# A nanobody against an Asp23/Gls24 family protein

The target was an Asp23/Gls24 family envelope stress response protein from Pseudonocardiaceae.

Target sequence: MSATGAEVIADAVAAAVRACPAVAGLHGGRYGEVATYLPGRAVLGVRVTDEEVSVHVVGRYPASITEIAGQVRTAVRAVVADRLVSVTVEDLAVTESRHP

Starting nanobody, numbered sequentially along the chain: QVQLVESGGGLVQAGDSLRLSCAASGRTSSIKAMAWFRQAPGKEREFVAAIFIREEVTYYADSVRGRFTISKDNAKNTVNLRMNSLKSEDTAIYYCAAALEDDFLRIRLESGYDYWGQGTQVTVSS

All structures and binding effects described here were computed, and none was measured.

## CDR2 and its neighbours

The first step put phenylalanine in place of the binder's Arg54 and valine in place of Thr58. Predicted binding was far weaker than in the starting design, the initial reference. Arg54 had only grazed target Thr66, whereas Thr58 had paired its backbone with target Val87 and Val89 and hydrogen-bonded to target Thr88. Valine lacks threonine's hydroxyl, which may have mattered, but the variant could not be placed reliably on the target.

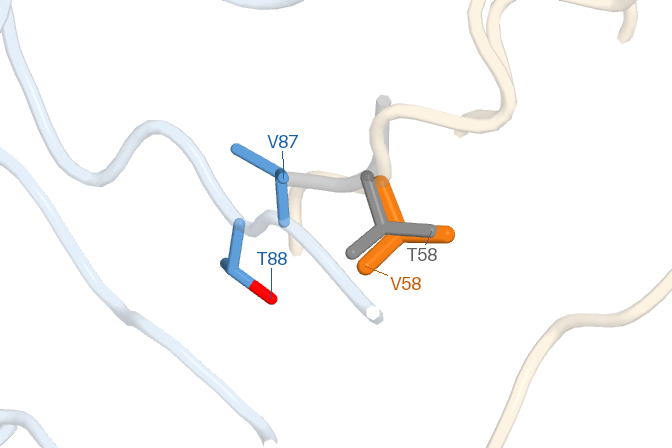
Valine (orange) in place of Thr58 (gray), with target Val87 and Thr88 (blue). Dashes in these pictures mark polar contacts in a single prediction; the discussion ignores those that don't recur across predictions.

With leucine in place of Phe52 and glutamine in place of Glu55, the binder showed a large loss in predicted affinity. Both original residues had rested on Ile65 in a target helix, and Glu55 had also hydrogen-bonded to target Thr66. No dependable complex emerged to show whether the lost ring or the lost charge mattered more.

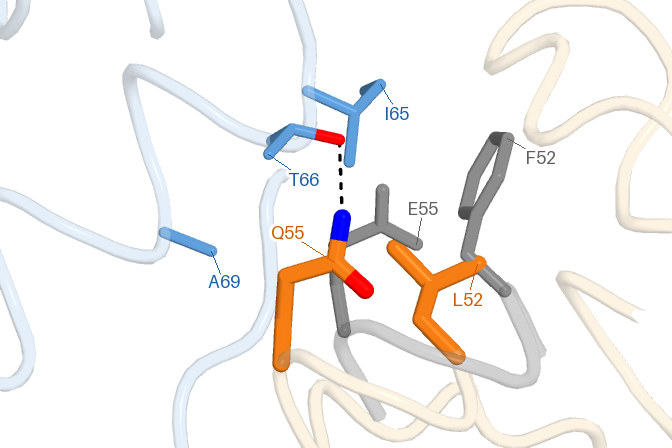
Glutamine in place of Glu55 and leucine in place of Phe52, with target Ile65, Thr66 and Ala69.

Serine in place of Thr58 and glutamate in place of Leu105 loosened the modelled grip. Ser58 kept the backbone pairing but lost the hydrogen bond to target Thr88, so threonine's methyl group may help aim the hydroxyl. Leu105 had brushed target Tyr61 and Leu92, while Glu105 brushed only the latter, bringing a charge near a nonpolar side chain.

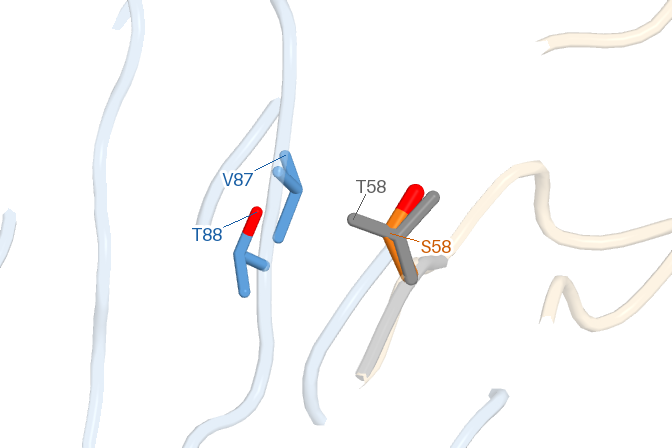
Serine in place of Thr58, with target Val87 and Thr88.

Leucine in place of Phe52, paired with isoleucine in place of Val57, hurt predicted binding badly and left the binder's placement uncertain. Val57 had nestled against target Ile65 and Val89. Both changes preserved hydrophobicity, suggesting that shape mattered here too.

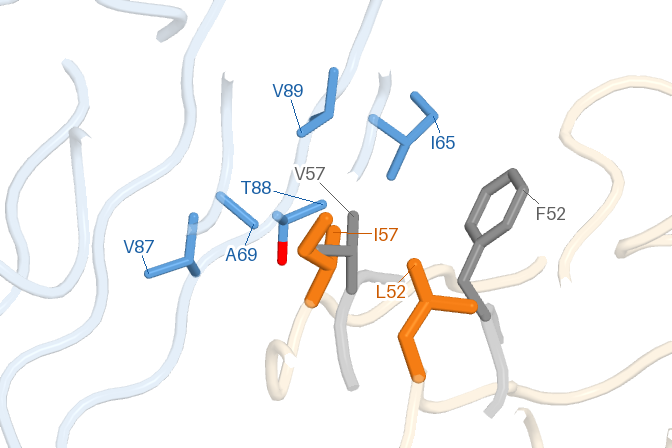
Isoleucine in place of Val57 and leucine in place of Phe52, with target Ile65, Ala69 and Val89.

Tryptophan in place of Tyr59, with histidine in place of Leu105, was a heavy loser in the predictions. Tyr59 had lain against target Glu90. A larger ring might have crowded the paired strands, but there was no trustworthy complex to check.

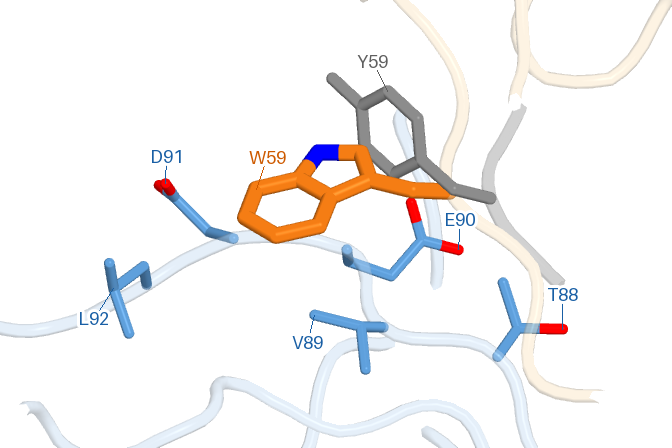
Tryptophan in place of Tyr59, with target Thr88 through Leu92.

With leucine in place of Val57 and arginine in place of Tyr59, computed binding was far weaker, with no settled arrangement. These changes flanked Thr58 and could have disturbed packing on target Val89 and Glu90, even though arginine offered a charge complementary to that glutamate.

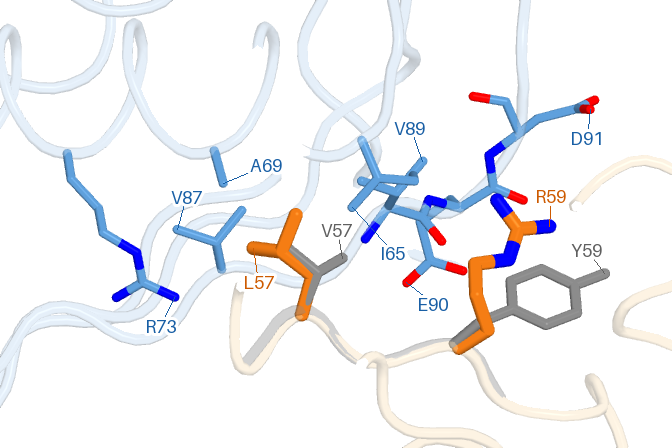
Leucine in place of Val57 and arginine in place of Tyr59, laid onto the reference pose, with target Ile65, Val89 and Glu90.

## CDR3 and the surface it shares with CDR2

Phenylalanine in place of Leu105 and aspartate in place of Ser111 brought a gain in predicted affinity, and this variant became the reference. Phe105 packed against target Tyr61 and Leu92, which leucine had scarcely reached, and the binder's Arg65 gained contact with target Glu33. Position 111 made no lasting contact before or after, so the broad aromatic ring was the likelier cause, although this step did not isolate it.

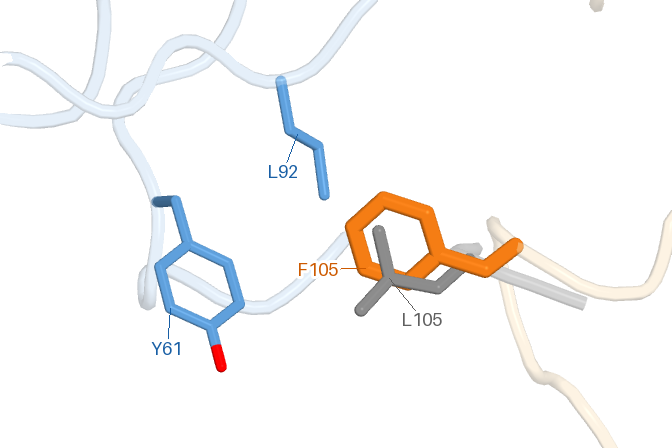
Phenylalanine in place of Leu105, with target Tyr61 and Leu92.

Leucine in place of Phe52 and phenylalanine in place of Tyr59 left the modelled grip far looser and the complex poorly defined. One change removed the ring on target Ile65, and the other took the hydroxyl off the ring beside target Glu90. Leu52 had now fared badly with several partners, which cast suspicion on it without proving it responsible.

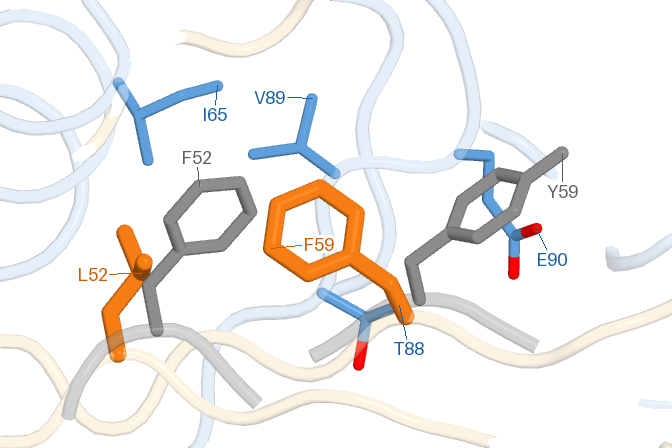
Phenylalanine in place of Tyr59 and leucine in place of Phe52, with target Ile65 and Glu90.

Glutamine in place of Asp102, with glutamate in place of Asp111, helped predicted binding, and both were carried forward. Asp102 had made no steady contact, whereas Gln102 lightly touched target Ile65 and Thr66. A longer, uncharged side chain plausibly suited that partly hydrophobic surface. Position 111 still had no stable partner on the target.

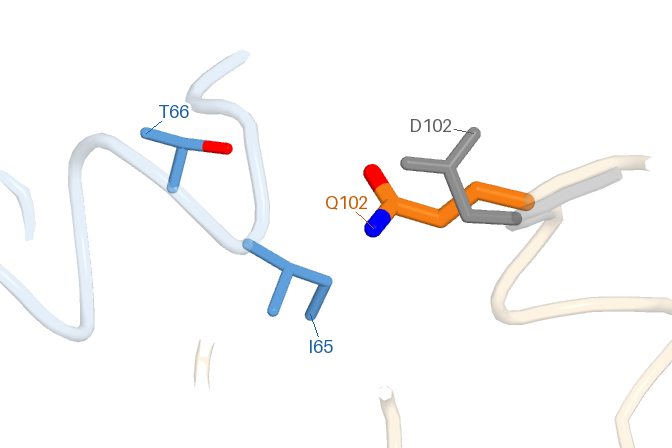
Glutamine in place of Asp102, with target Ile65 and Thr66.

Methionine in place of Val57 and lysine in place of Phe104 lost by a wide margin in predicted binding. Phe104 had covered target Val89, Asp91 and Leu92. Lysine might have paired with the aspartate but would have covered its nonpolar neighbours poorly, and methionine may have been too long. No reliable structure supported either reading.

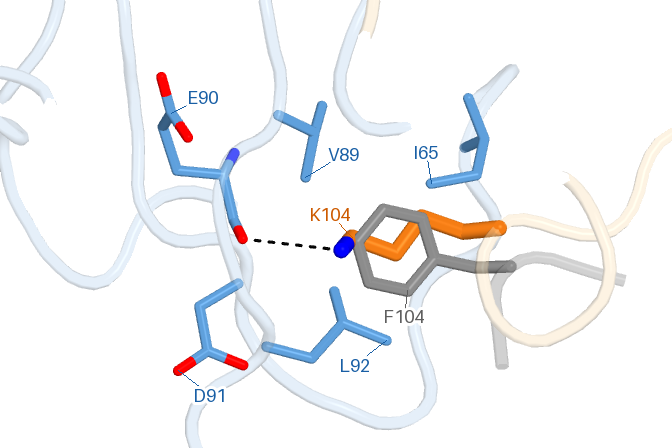
Lysine in place of Phe104, with target Ile65, Val89, Asp91 and Leu92.

With tryptophan in place of both Glu56 and Thr58, computed binding was far weaker and the docking unresolved. The originals had made backbone hydrogen bonds, Glu56 to target Arg73 and Thr58 to the target strand. Bulky rings may have prevented the close approach those bonds require.

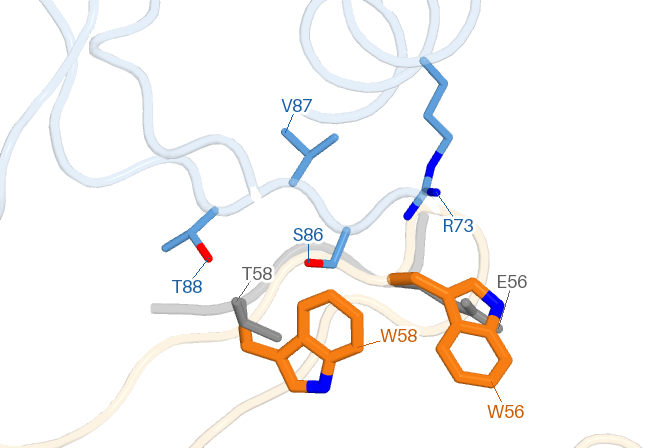
Tryptophan in place of both Thr58 and Glu56, with target Arg73, Val87 and Thr88.

After tryptophan was put in place of Phe52 and aspartate in place of Val57, predicted affinity fell steeply, and no convincing complex formed. Burying a carboxylate against target Ile65 and Val89 would be costly, though the enlarged ring could also have interfered.

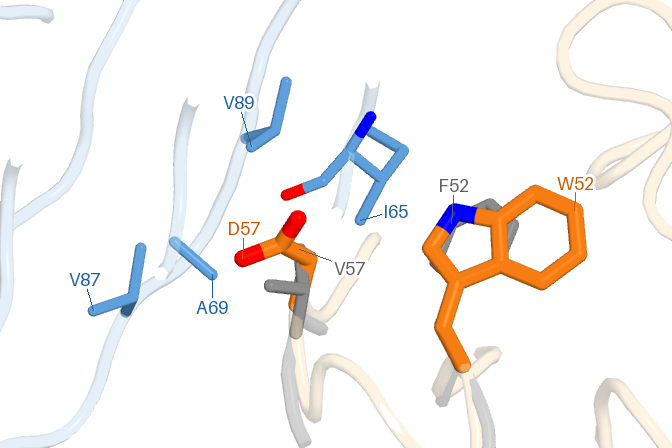
Aspartate in place of Val57 and tryptophan in place of Phe52, laid onto the reference pose, with target Ile65, Ala69, Val87 and Val89.

Arginine in place of Gln102 and leucine in place of Phe105 made the modelled grip far looser, with no clear binding position. The pair removed the ring on target Tyr61 and Leu92 and introduced a long, charged side chain where glutamine had skimmed the target helix.

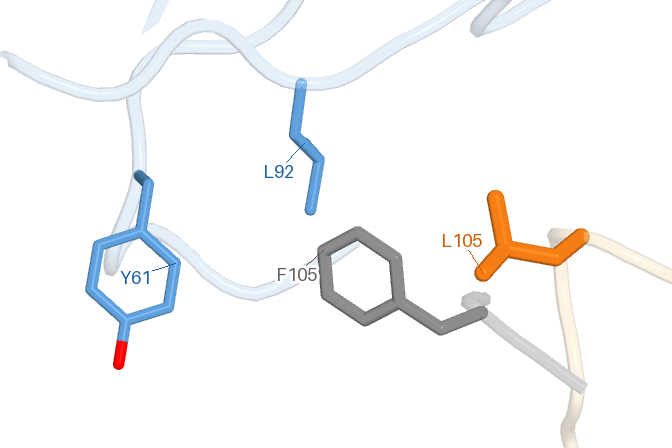
Leucine in place of Phe105, with target Tyr61 and Leu92.

Serine in place of both Ala99 and Asp103 greatly hurt predicted binding. Neither position touched the target steadily before or after, and the binder's Arg65 merely lost its packing on target Gly29. The contacts did not explain so large a drop; perhaps the original residues supported the shape of CDR3.

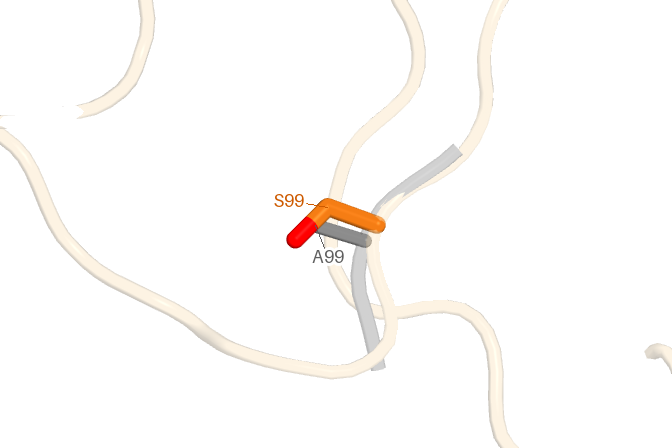
Serine in place of Ala99, with no target residue near enough to draw.

## Along the target's helix and strand

Serine in place of Glu55, with tyrosine in place of Thr58, came out far behind in predicted binding and gave no credible placement. Serine may have been too short to bond with target Thr66, and tyrosine too large beside target Thr88.

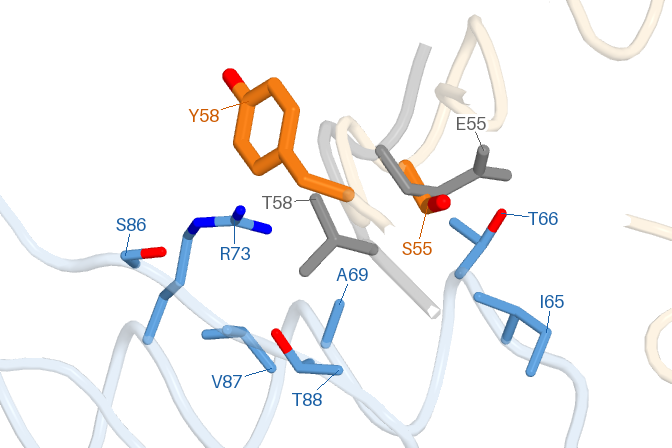
Serine in place of Glu55 and tyrosine in place of Thr58, with target Thr66, Arg73 and Thr88.

With aspartate in place of Gln102 and leucine in place of Phe105, computed binding was weaker than in the reference. Asp102 lost touch with the target helix, and Leu105 again only brushed target Tyr61 and Leu92. The earlier variant with Arg102 and Leu105 differed only at position 102 and fell further, so arginine appeared less suitable there than aspartate.

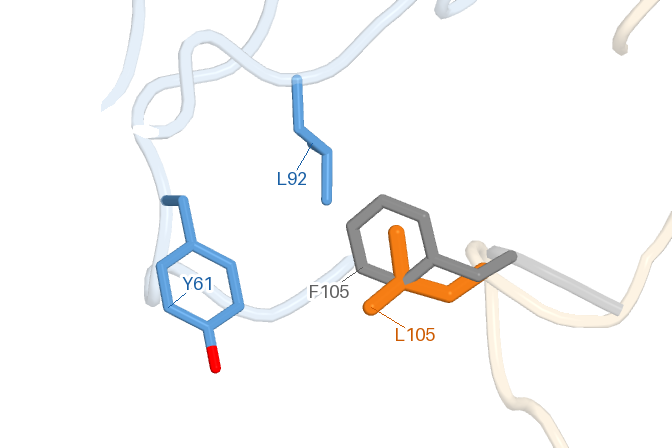
Leucine in place of Phe105, beside target Tyr61 and Leu92.

Threonine in place of Glu56 and tryptophan in place of Tyr59 caused a large loss in predicted affinity, leaving the geometry in doubt. Threonine could in principle have kept the backbone bond to target Arg73, so excess bulk beside target Glu90 was again a plausible but unproven cause.

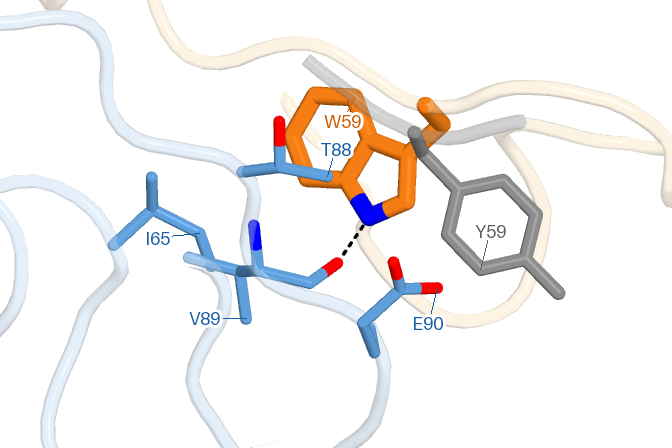
Tryptophan in place of Tyr59, with target Ile65, Thr88, Val89 and Glu90.

Histidine in place of Tyr59 and glycine in place of Leu109 tightened the modelled grip, giving a new reference. His59 kept the packing on target Glu90 and added a hydrogen bond to the backbone of target Val89. Its compact ring offers nitrogens that tyrosine and phenylalanine lack, without tryptophan's bulk. Position 109 made no steady contact either way, though glycine could have helped through loop shape.

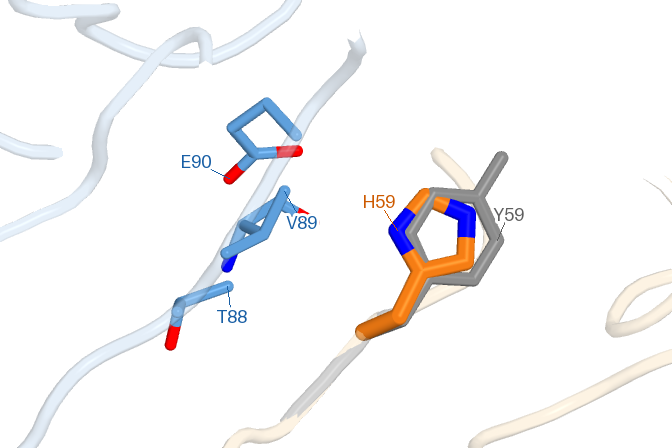
Histidine in place of Tyr59, with target Thr88, Val89 and Glu90.

Alanine in place of Arg54, with isoleucine in place of Glu55, was a loser for predicted binding. Position 54 had no lasting contact in either form. Ile55 still packed on target Ile65 and Thr66 and kept the backbone bond to target Arg73, but lost the hydrogen bond to Thr66 and the contact with target Ala69. The binder's Gln102 picked up a bond to that threonine, while its Val57 and Asp62 lost packing on target Ile65 and Arg30, respectively.

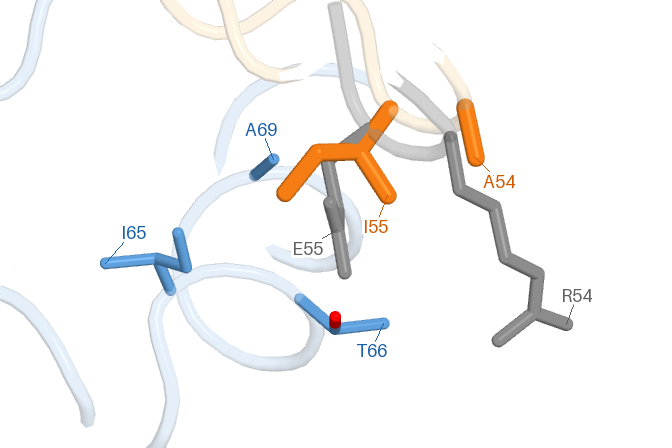
Isoleucine in place of Glu55 and alanine in place of Arg54, with target Ile65, Thr66 and Ala69.

## The interface as a whole

The best design carried His59, Gln102, Phe105, Gly109 and Glu111, and was predicted to bind far better than the start.

Final sequence: QVQLVESGGGLVQAGDSLRLSCAASGRTSSIKAMAWFRQAPGKEREFVAAIFIREEVTHYADSVRGRFTISKDNAKNTVNLRMNSLKSEDTAIYYCAAALEQDFFRIRGEEGYDYWGQGTQVTVSS

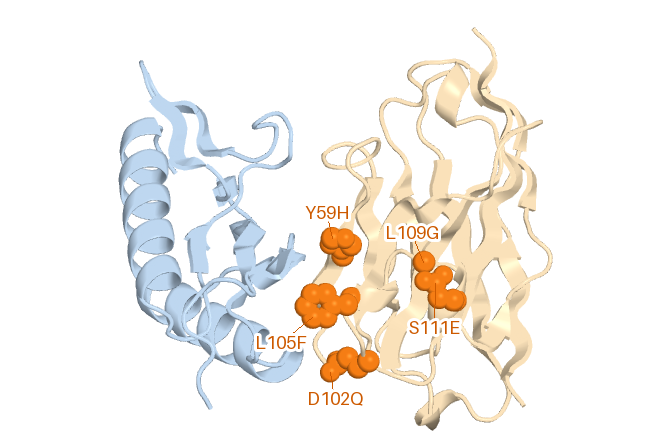
The final complex, with the target pale blue, the binder pale orange and the changed side chains as orange spheres.

The predictions favored a CDR2 backbone paired with target Val87 and Val89, with Thr58 bonding to target Thr88 and a compact hydrogen-bonding ring at binder position 59. Against the target helix, they favored aromatic Phe52, small nonpolar Val57, hydrogen-bonding Glu55 and neutral Gln102. The CDR3 rings Phe104 and Phe105 covered the surface around target Leu92. In the framework, Asp62 formed a salt bridge with target Arg30, and Arg65 with target Glu33 and Glu90, although neither position was varied.

Because changes came in pairs, these individual preferences remain inferences. The predictions disfavored variants that added bulk at binder positions 57 to 59, replaced Phe52 or Glu55, put charge on the hydrophobic contacts, or altered Ala99 and Asp103 together.